# Substitutions in a minibinder against Moraxella 8-oxo-dGTP diphosphatase

The target is 8-oxo-dGTP diphosphatase from Moraxella.

Target sequence: MTTKCKTSPKITPVAVAVLRYGDEFLLAIRHAHQHQGGKLEFVGGKIESNETPQTTIIREVGEELGLDISTNSMCEFGQICHDYGDKMVRLYVYEIALTDSQYLDFKDKKFGLDNQALLWLDKMTLLQSDERFPQANQQILVWLDNK

Starting minibinder sequence: MTEEEKREERVKRVVEAIKEYAKENGIEITEEEFEQMVEIAKLYAKAISKSGWKRMSDEEMAEFIVDIVLN

Every binding outcome here is computed from a predicted structure, and nothing is measured.

## Variant 1

If Gln36His + Ala47Val + Asp67Ser goes ahead, the starting design is predicted to remain by far the better binder. Originally, binder Ala47 in helix 2 rests on target Leu119, Gln36 grazes target Gly37, and Asp67 has no lasting contact. The variant cannot be placed reliably on the target. Branched valine may fit poorly at position 47, but its effect is not isolated. The starting sequence remains the working design.

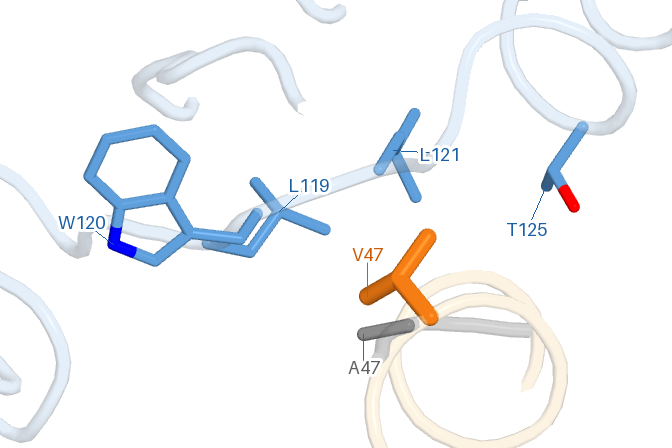
Ala47Val overlaid on the earlier pose near target Leu119, Trp120, Leu121 and Thr125, with the old side chain gray, the new one orange and target residues blue. Here and below, any dashes link polar atoms that lie close in one sampled model; some don't hold up in repeat predictions, and the text doesn't count them.

## Variant 2

Ala47Val + Ile48Phe + Arg55Val reads as a large loss for predicted binding. In the working design, Ile48 lies against target Glu24, Trp120, Leu121 and Asp122, sharing a backbone hydrogen bond with that tryptophan. Binder loop residue Arg55 forms a salt bridge with target Asp108. No dependable pose emerges for the variant. Valine at 47 is again a suspect, as are the bulkier ring and the missing charge.

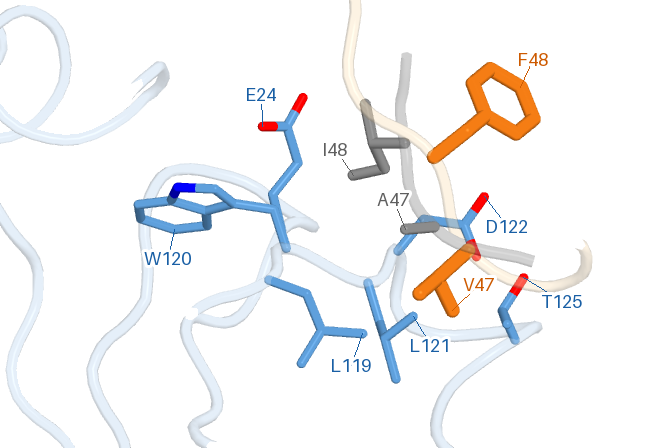
Ile48Phe + Ala47Val overlaid on the earlier pose, near target Glu24, Leu119, Trp120 and Asp122.

## Variant 3

The computed verdict on Gln36Asp + Ala47Leu + Ile48Val + Ser51Arg is a loss. All four sit in helix 2, where Ser51 only brushes target Lys107 and Trp120. Enlarging residue 47 while shortening residue 48 may spoil their fit along target Leu119 to Asp122, though the variant's placement is too uncertain to tell.

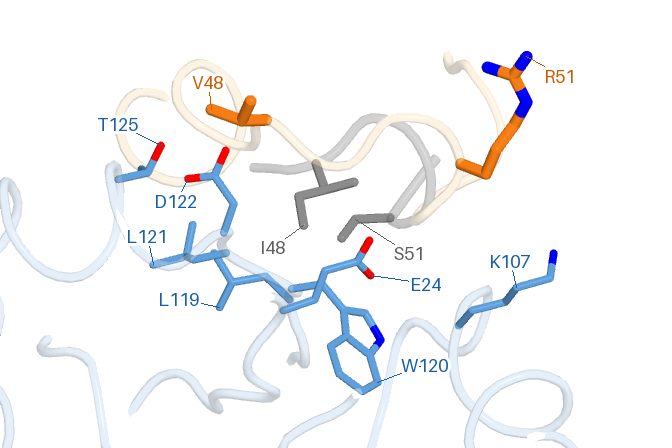
Ile48Val + Ser51Arg overlaid on the earlier pose, near target Glu24, Lys107, Trp120 and Asp122.

## Variant 4

For predicted binding, Gln36Asp + Ser51Arg + Val69Met is beneficial. Three marginal positions find firmer partners: Asp36 forms a salt bridge with target Arg132, Arg51 leans on target Asp108, and Met69 in helix 3 reaches target Gly38. Meanwhile, binder Glu39 and Leu43 lose their contacts with target Arg132, and binder Arg55 loses its salt bridge.

The substitutions at 36 and 51 also appear in variant 3, which points to positions 47 and 48 as the trouble there, unless Met69 makes the difference. All three substitutions enter the working design.

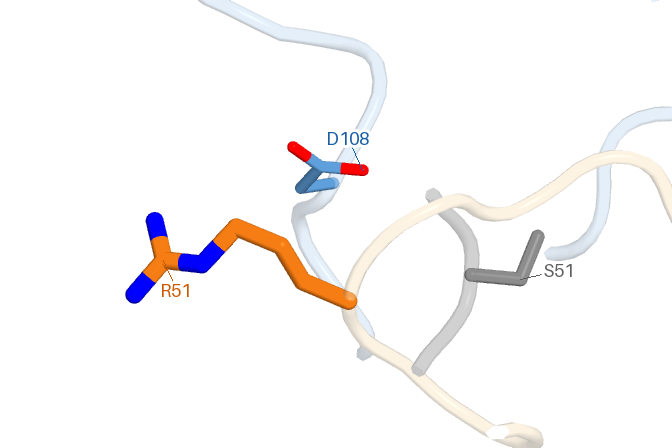
Ser51Arg beside target Asp108, with the old binder overlaid on the new pose.

## Variant 5

If Tyr44Ile + Met69Ala + Leu70Val is made, the working design is expected to stay the better binder. Tyr44 in helix 2 covers target Ile29 and Leu119 and hydrogen bonds to the backbone of target Leu118. Isoleucine, lacking ring and hydroxyl, keeps only target Leu119. Ala69 falls short of target Gly38, and Val70 has no stable partner. New contacts from binder Trp53 to target Leu119 and binder Phe64 to target Ala117 apparently do not compensate.

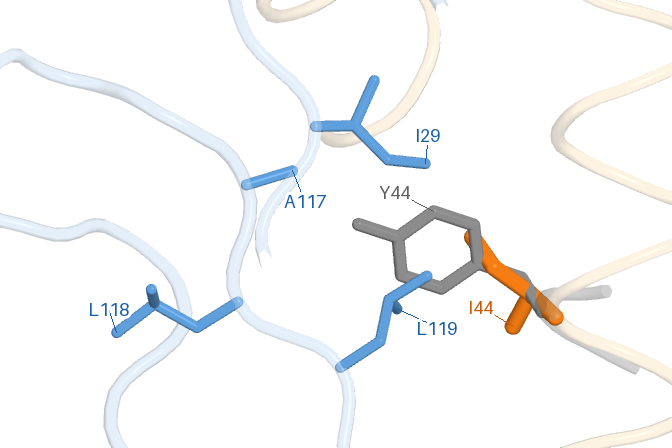
Tyr44Ile among target Ile29, Ala117, Leu118 and Leu119.

## Variant 6

Ala47Phe + Gly52Asp + Ile68Val comes out as a large loss for modelled binding. In the working design, Ala47 meets target Leu119, loop residue Gly52 skims target Lys110, and Ile68 sits on target Ala117. The variant has no trustworthy pose. Phenylalanine may crowd the site at 47, or the loop may need glycine's flexibility.

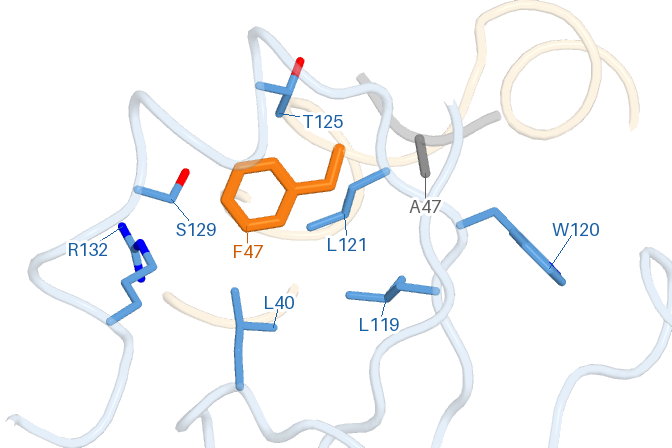
Ala47Phe with nearby target residues, including Leu40, Leu119, Trp120 and Leu121.

## Variant 7

For Ile40Phe + Ile48Met + Lys50Arg, the predicted verdict is a heavy loss. Beforehand, Ile40 touches target Ile29, Ile48 contacts target Glu24, Trp120 and Asp122, and the Lys50 backbone hydrogen bonds to target Asp108. The variant finds no convincing position. A ring at 40 may be too large for its space, but the contacts cannot identify the cause.

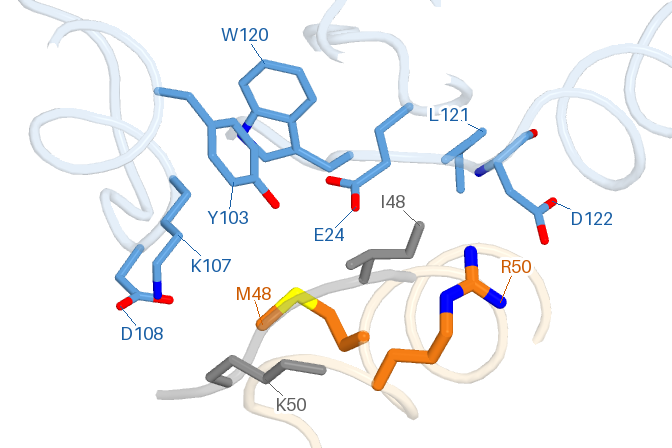
Ile48Met + Lys50Arg overlaid on the earlier pose, near target Glu24, Asp108, Trp120 and Asp122.

## Variant 8

For binding to the target, Ala47Gln + Lys50Arg + Trp53Glu is predicted to be beneficial. Where alanine touches target Leu119, Gln47 lies against target Trp120 and hydrogen bonds to its backbone. Position 47 therefore accepts a longer side chain, perhaps because an amide can satisfy a backbone group that valine, leucine and phenylalanine cannot.

Arg50 exchanges the backbone bond to target Asp108 for salt bridges with target Glu24 and Asp122, an acidic pair suited to its broad, positive tip. There are apparent costs: Glu53, replacing a tryptophan with no steady contact, brings a like charge near target Asp108, and binder Ile48 loses its contacts. All three substitutions are carried forward.

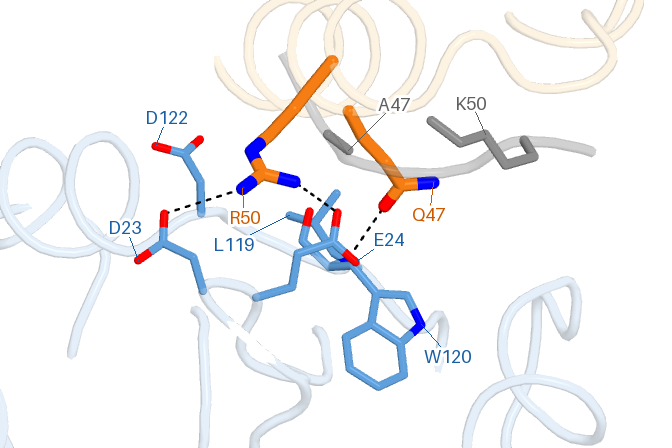
Lys50Arg + Ala47Gln near target Glu24, Leu119, Trp120 and Asp122, with the old binder overlaid on the new pose.

## Variant 9

If Ile40Pro + Tyr44Phe + Leu70Ile goes ahead, the working design keeps a wide lead in predicted binding. Binder Ile40 and Tyr44 both cover target Ile29, while Leu70 hardly reaches target Ala32. With no reliable pose, the explanation rests on chemistry: proline probably disturbs helix 2, and phenylalanine lacks the hydroxyl that can bond to the backbone of target Leu118.

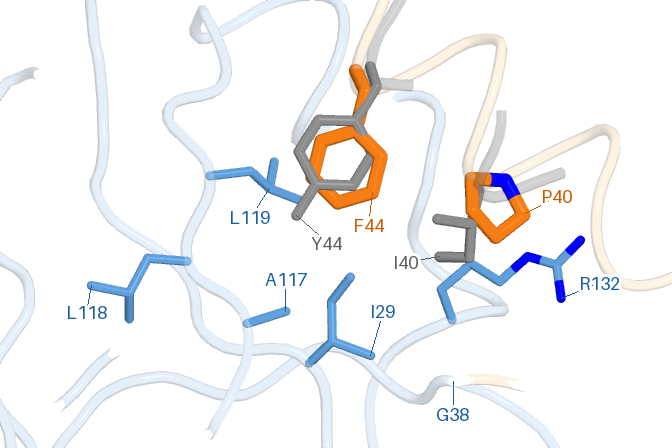
Tyr44Phe + Ile40Pro near target Ile29, Gly38, Leu118 and Leu119.

## Variant 10

Leu43Ser + Arg50Glu + Asn71Leu amounts to a large loss for computed binding. Binder Leu43 nestles among target Leu40, Leu119 and Leu121, a hydrophobic patch that small, polar serine would fill poorly. Glu50 would face target Glu24 and Asp122 with a repelling charge. Either seems a likelier cause than replacing terminal Asn71, which only skirts target His31 to His33, but the variant's pose is unresolved.

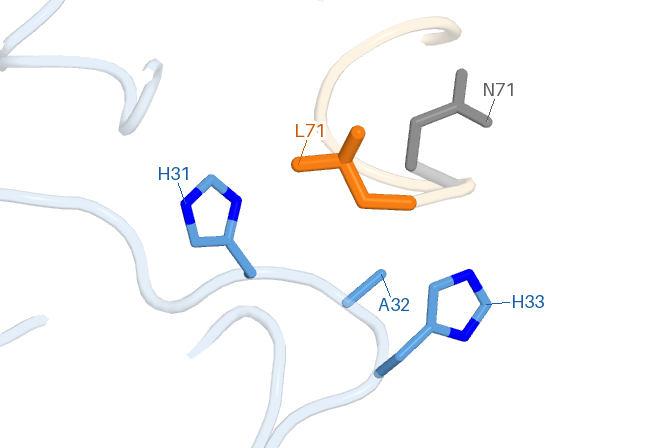
Asn71Leu overlaid on the earlier pose, beside target His31, Ala32 and His33.

## Variant 11

The modelled verdict on Asp36Glu + Ile40Pro + Lys46Met is a large loss. The original residues contact target Arg132, Ile29 and Thr125, respectively, and the variant cannot be positioned with confidence. Glutamate preserves the charge at 36, so suspicion falls mainly on the helix-breaking proline shared with variant 9.

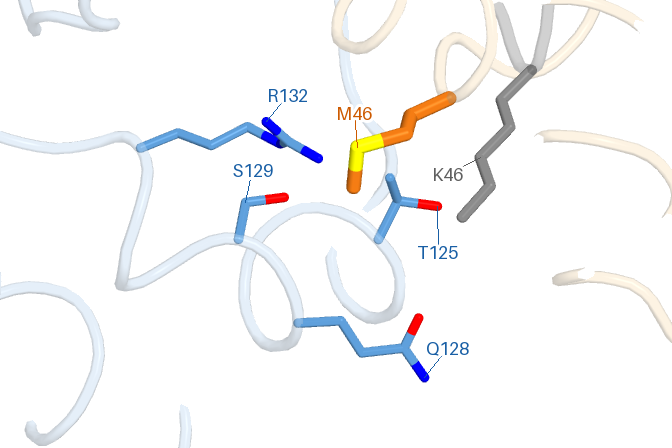
Lys46Met near target Thr125, Gln128, Ser129 and Arg132.

## Variant 12

For predicted binding, Asp36Trp + Ile40Tyr + Tyr44Phe + Asn71Tyr is strongly detrimental. Trp36 spreads over target Gly38, Lys39 and Arg132 but gives up the salt bridge, which passes to binder Glu39. Tyr40 adds a hydrogen bond to the backbone of target Gly38, Phe44 keeps its packing but loses the bond to target Leu118, and Tyr71 stays peripheral.

Salt bridges from binder Arg50 to target Asp122 and binder Arg51 to target Glu24 also disappear. Extra aromatic surface seems a poor exchange for these polar links.

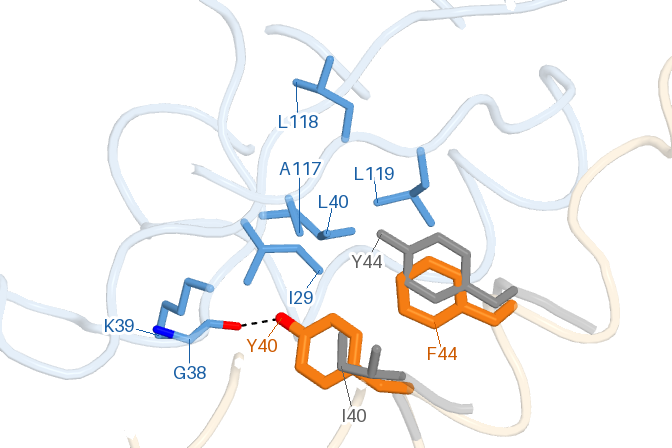
Tyr44Phe + Ile40Tyr near target Ile29, Gly38, Leu118 and Leu119.

## Variant 13

If Asp36Glu + Tyr44Phe + Phe64Asn + Leu70Gly is made, the working design is predicted to remain much the stronger binder. Glu36 retains the salt bridge with target Arg132 and Asn64 still meets target Phe111, but Phe44 holds only target Ile29 and Gly70 has no steady contact.

The binder shifts, pulling Ile40 off target Ile29 and Leu43 off target Leu119 and Leu121, although its residues 48 and 50 gain contacts. All three variants containing Tyr44Phe fare badly, suggesting that the hydroxyl matters, though none tests it alone.

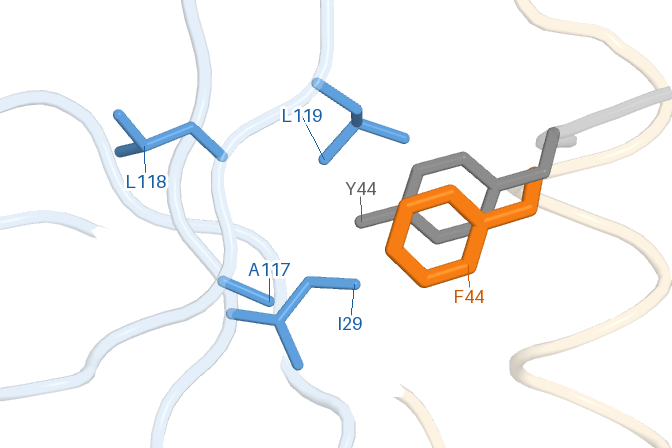
Tyr44Phe among target Ile29, Ala117, Leu118 and Leu119.

## Variant 14

Asp36Gln + Gln47Ala + Arg51Gly reads as a loss for predicted binding. In the working design, Arg51 forms a salt bridge with target Glu24, hydrogen bonds to target Tyr103 and the backbone of target Lys107, and rests on target Trp120. Glycine keeps none of this.

Ala47 returns to target Leu119 without the bond to target Trp120, and Gln36 trades its salt bridge for a hydrogen bond to the backbone of target Gly37. Binder Arg50 picks up target Tyr103 and Trp120, but binder Leu43 loses packing. The thinner polar network plausibly contributes to the decline.

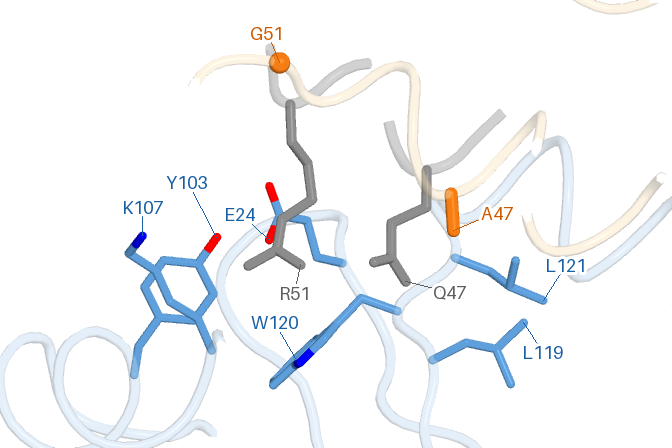
Arg51Gly + Gln47Ala near target Glu24, Tyr103, Lys107, Leu119 and Trp120.

## Variant 15

For Leu43Phe + Arg51Met + Met69Leu, the computed verdict is a steep loss. No credible pose results. Phenylalanine may overfill the space among target Leu40, Leu119 and Leu121, and methionine cannot reproduce the salt bridge and hydrogen bonds of binder Arg51. Leucine at 69 may also reach target Gly38 less easily.

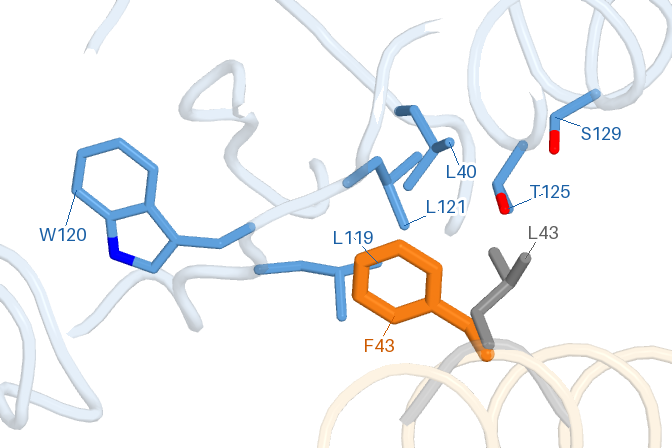
Leu43Phe overlaid on the earlier pose, near target Leu40, Leu119 and Leu121.

## Variant 16

For modelled binding, Glu63Lys + Ile68Val + Leu70Phe is beneficial. All three lie in helix 3. Val68 keeps target Ala117 and exchanges target Phe111 for Ile29, while Phe70 turns a glancing touch on target Ala32 into packing. Residue 63 has no steady contact in either form.

The binder appears to settle differently: Met69 gains a backbone-to-backbone hydrogen bond with target Ala32, Ile40 reaches target Gly38, and Tyr44 presses on target Leu118, while Lys46 leaves target Thr125. Ile68Val now looks an unlikely cause of the loss in variant 6. All three substitutions join the working design.

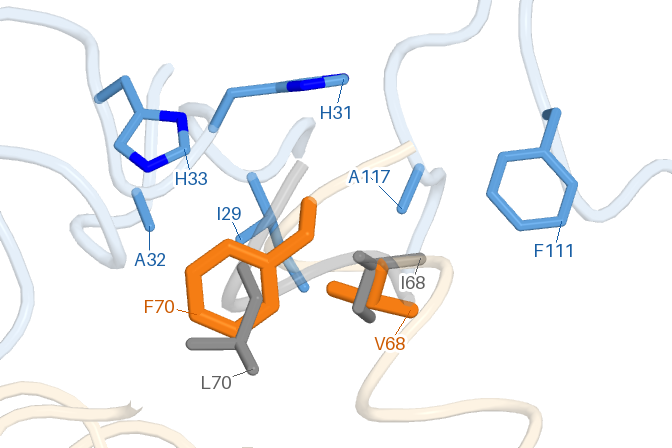
Ile68Val + Leu70Phe near target Ile29, Ala32, Phe111 and Ala117.

## Variant 17

If Val15Ala + Glu39Ala + Lys46Leu + Asp67Arg goes ahead, the working design is predicted to be outperformed. Arg67 lies against target Phe111, which aspartate hardly reaches, and arginine generally suits an aromatic neighbor. Ala39 maintains contact with target Arg132, Leu46 only grazes target Thr125, and residue 15 in helix 1 stays out of the interface.

Elsewhere, binder Glu53 gains a salt bridge with target Lys110, and binder Arg50 and Arg51 add packing against target Leu121 and Lys107, respectively. No single substitution can be credited, and all four are kept.

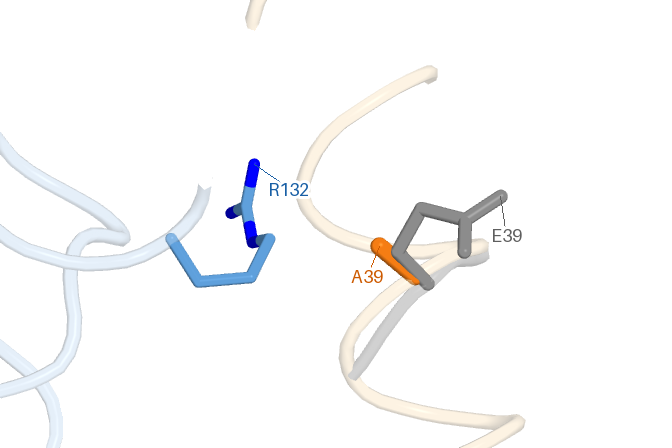
Glu39Ala beside target Arg132.

## Variant 18

Glu33Thr + Gln47Pro + Glu53Tyr comes out as a large loss for predicted binding. Pro47 loses glutamine's contacts with target Leu119 and Trp120 and probably distorts helix 2. Tyr53 touches target Lys110 but cannot form the salt bridge, and Thr33 drops a faint contact with target Ala32. The binder moves on the target, and its Ile40, Leu43 and Tyr44 each lose some packing. The working design is unchanged.

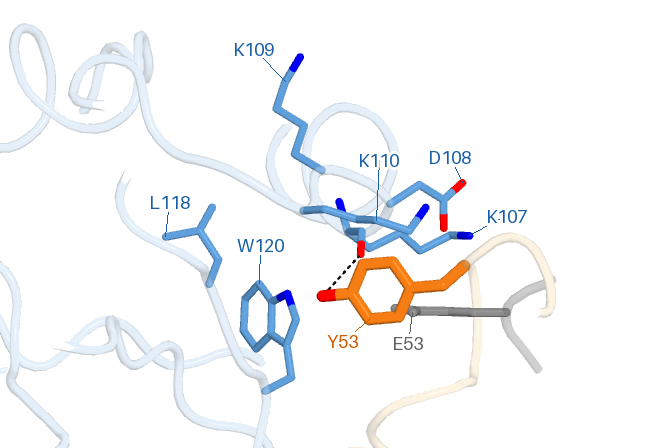
Glu53Tyr near target Lys107, Asp108 and Lys110, with the old binder overlaid on the new pose.

## What the predictions favor

The best design overall is variant 17, with a confidently modelled interface and far better predicted binding than the start.

Final sequence: MTEEEKREERVKRVAEAIKEYAKENGIEITEEEFEDMVAIAKLYALQISRRGEKRMSDEEMAKFIVRVMFN

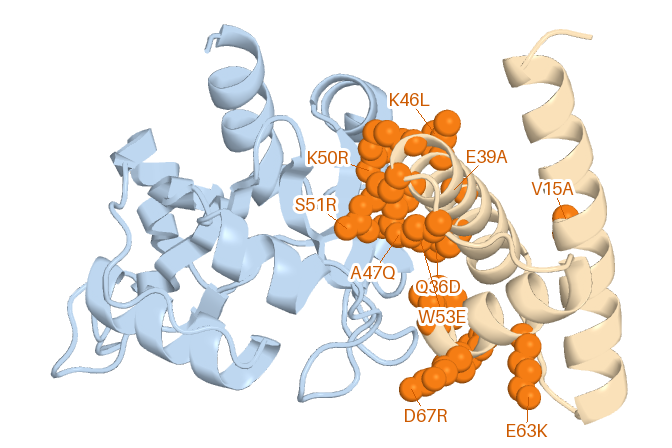
The whole final complex, with the target pale blue, the binder pale orange and side chains that differ from the start as orange spheres.

Because substitutions always come in groups, preferences at single positions are inferences. The predictions favor a hydrophobic center on binder helix 2, with moderately sized aliphatic side chains: Ile40 against target Ile29 and Gly38, and Leu43 among target Leu40, Leu119 and Leu121. Beside them, they favor residues that both pack and hydrogen bond to the target backbone, namely Tyr44 at target Leu118 and Gln47 at target Trp120.

Around this center, the favored charges complement the target. Binder Asp36 pairs with target Arg132, Arg50 with target Glu24 and Asp122, Arg51 with target Glu24, and Glu53 with target Lys110. Helix 3 widens the interface through Phe64 and Arg67 on target Phe111, compact Val68 on target Ile29 and Ala117, and the larger hydrophobic Met69 and Phe70 at target Gly38 and Ala32.

The predictions disfavor binders with proline in helix 2, aromatic rings at 40 or 43, serine at 43, or valine, leucine or phenylalanine at 47. They also argue against removing the hydroxyl at 44, the negative charge at 36, or the positive charges at 50 and 51.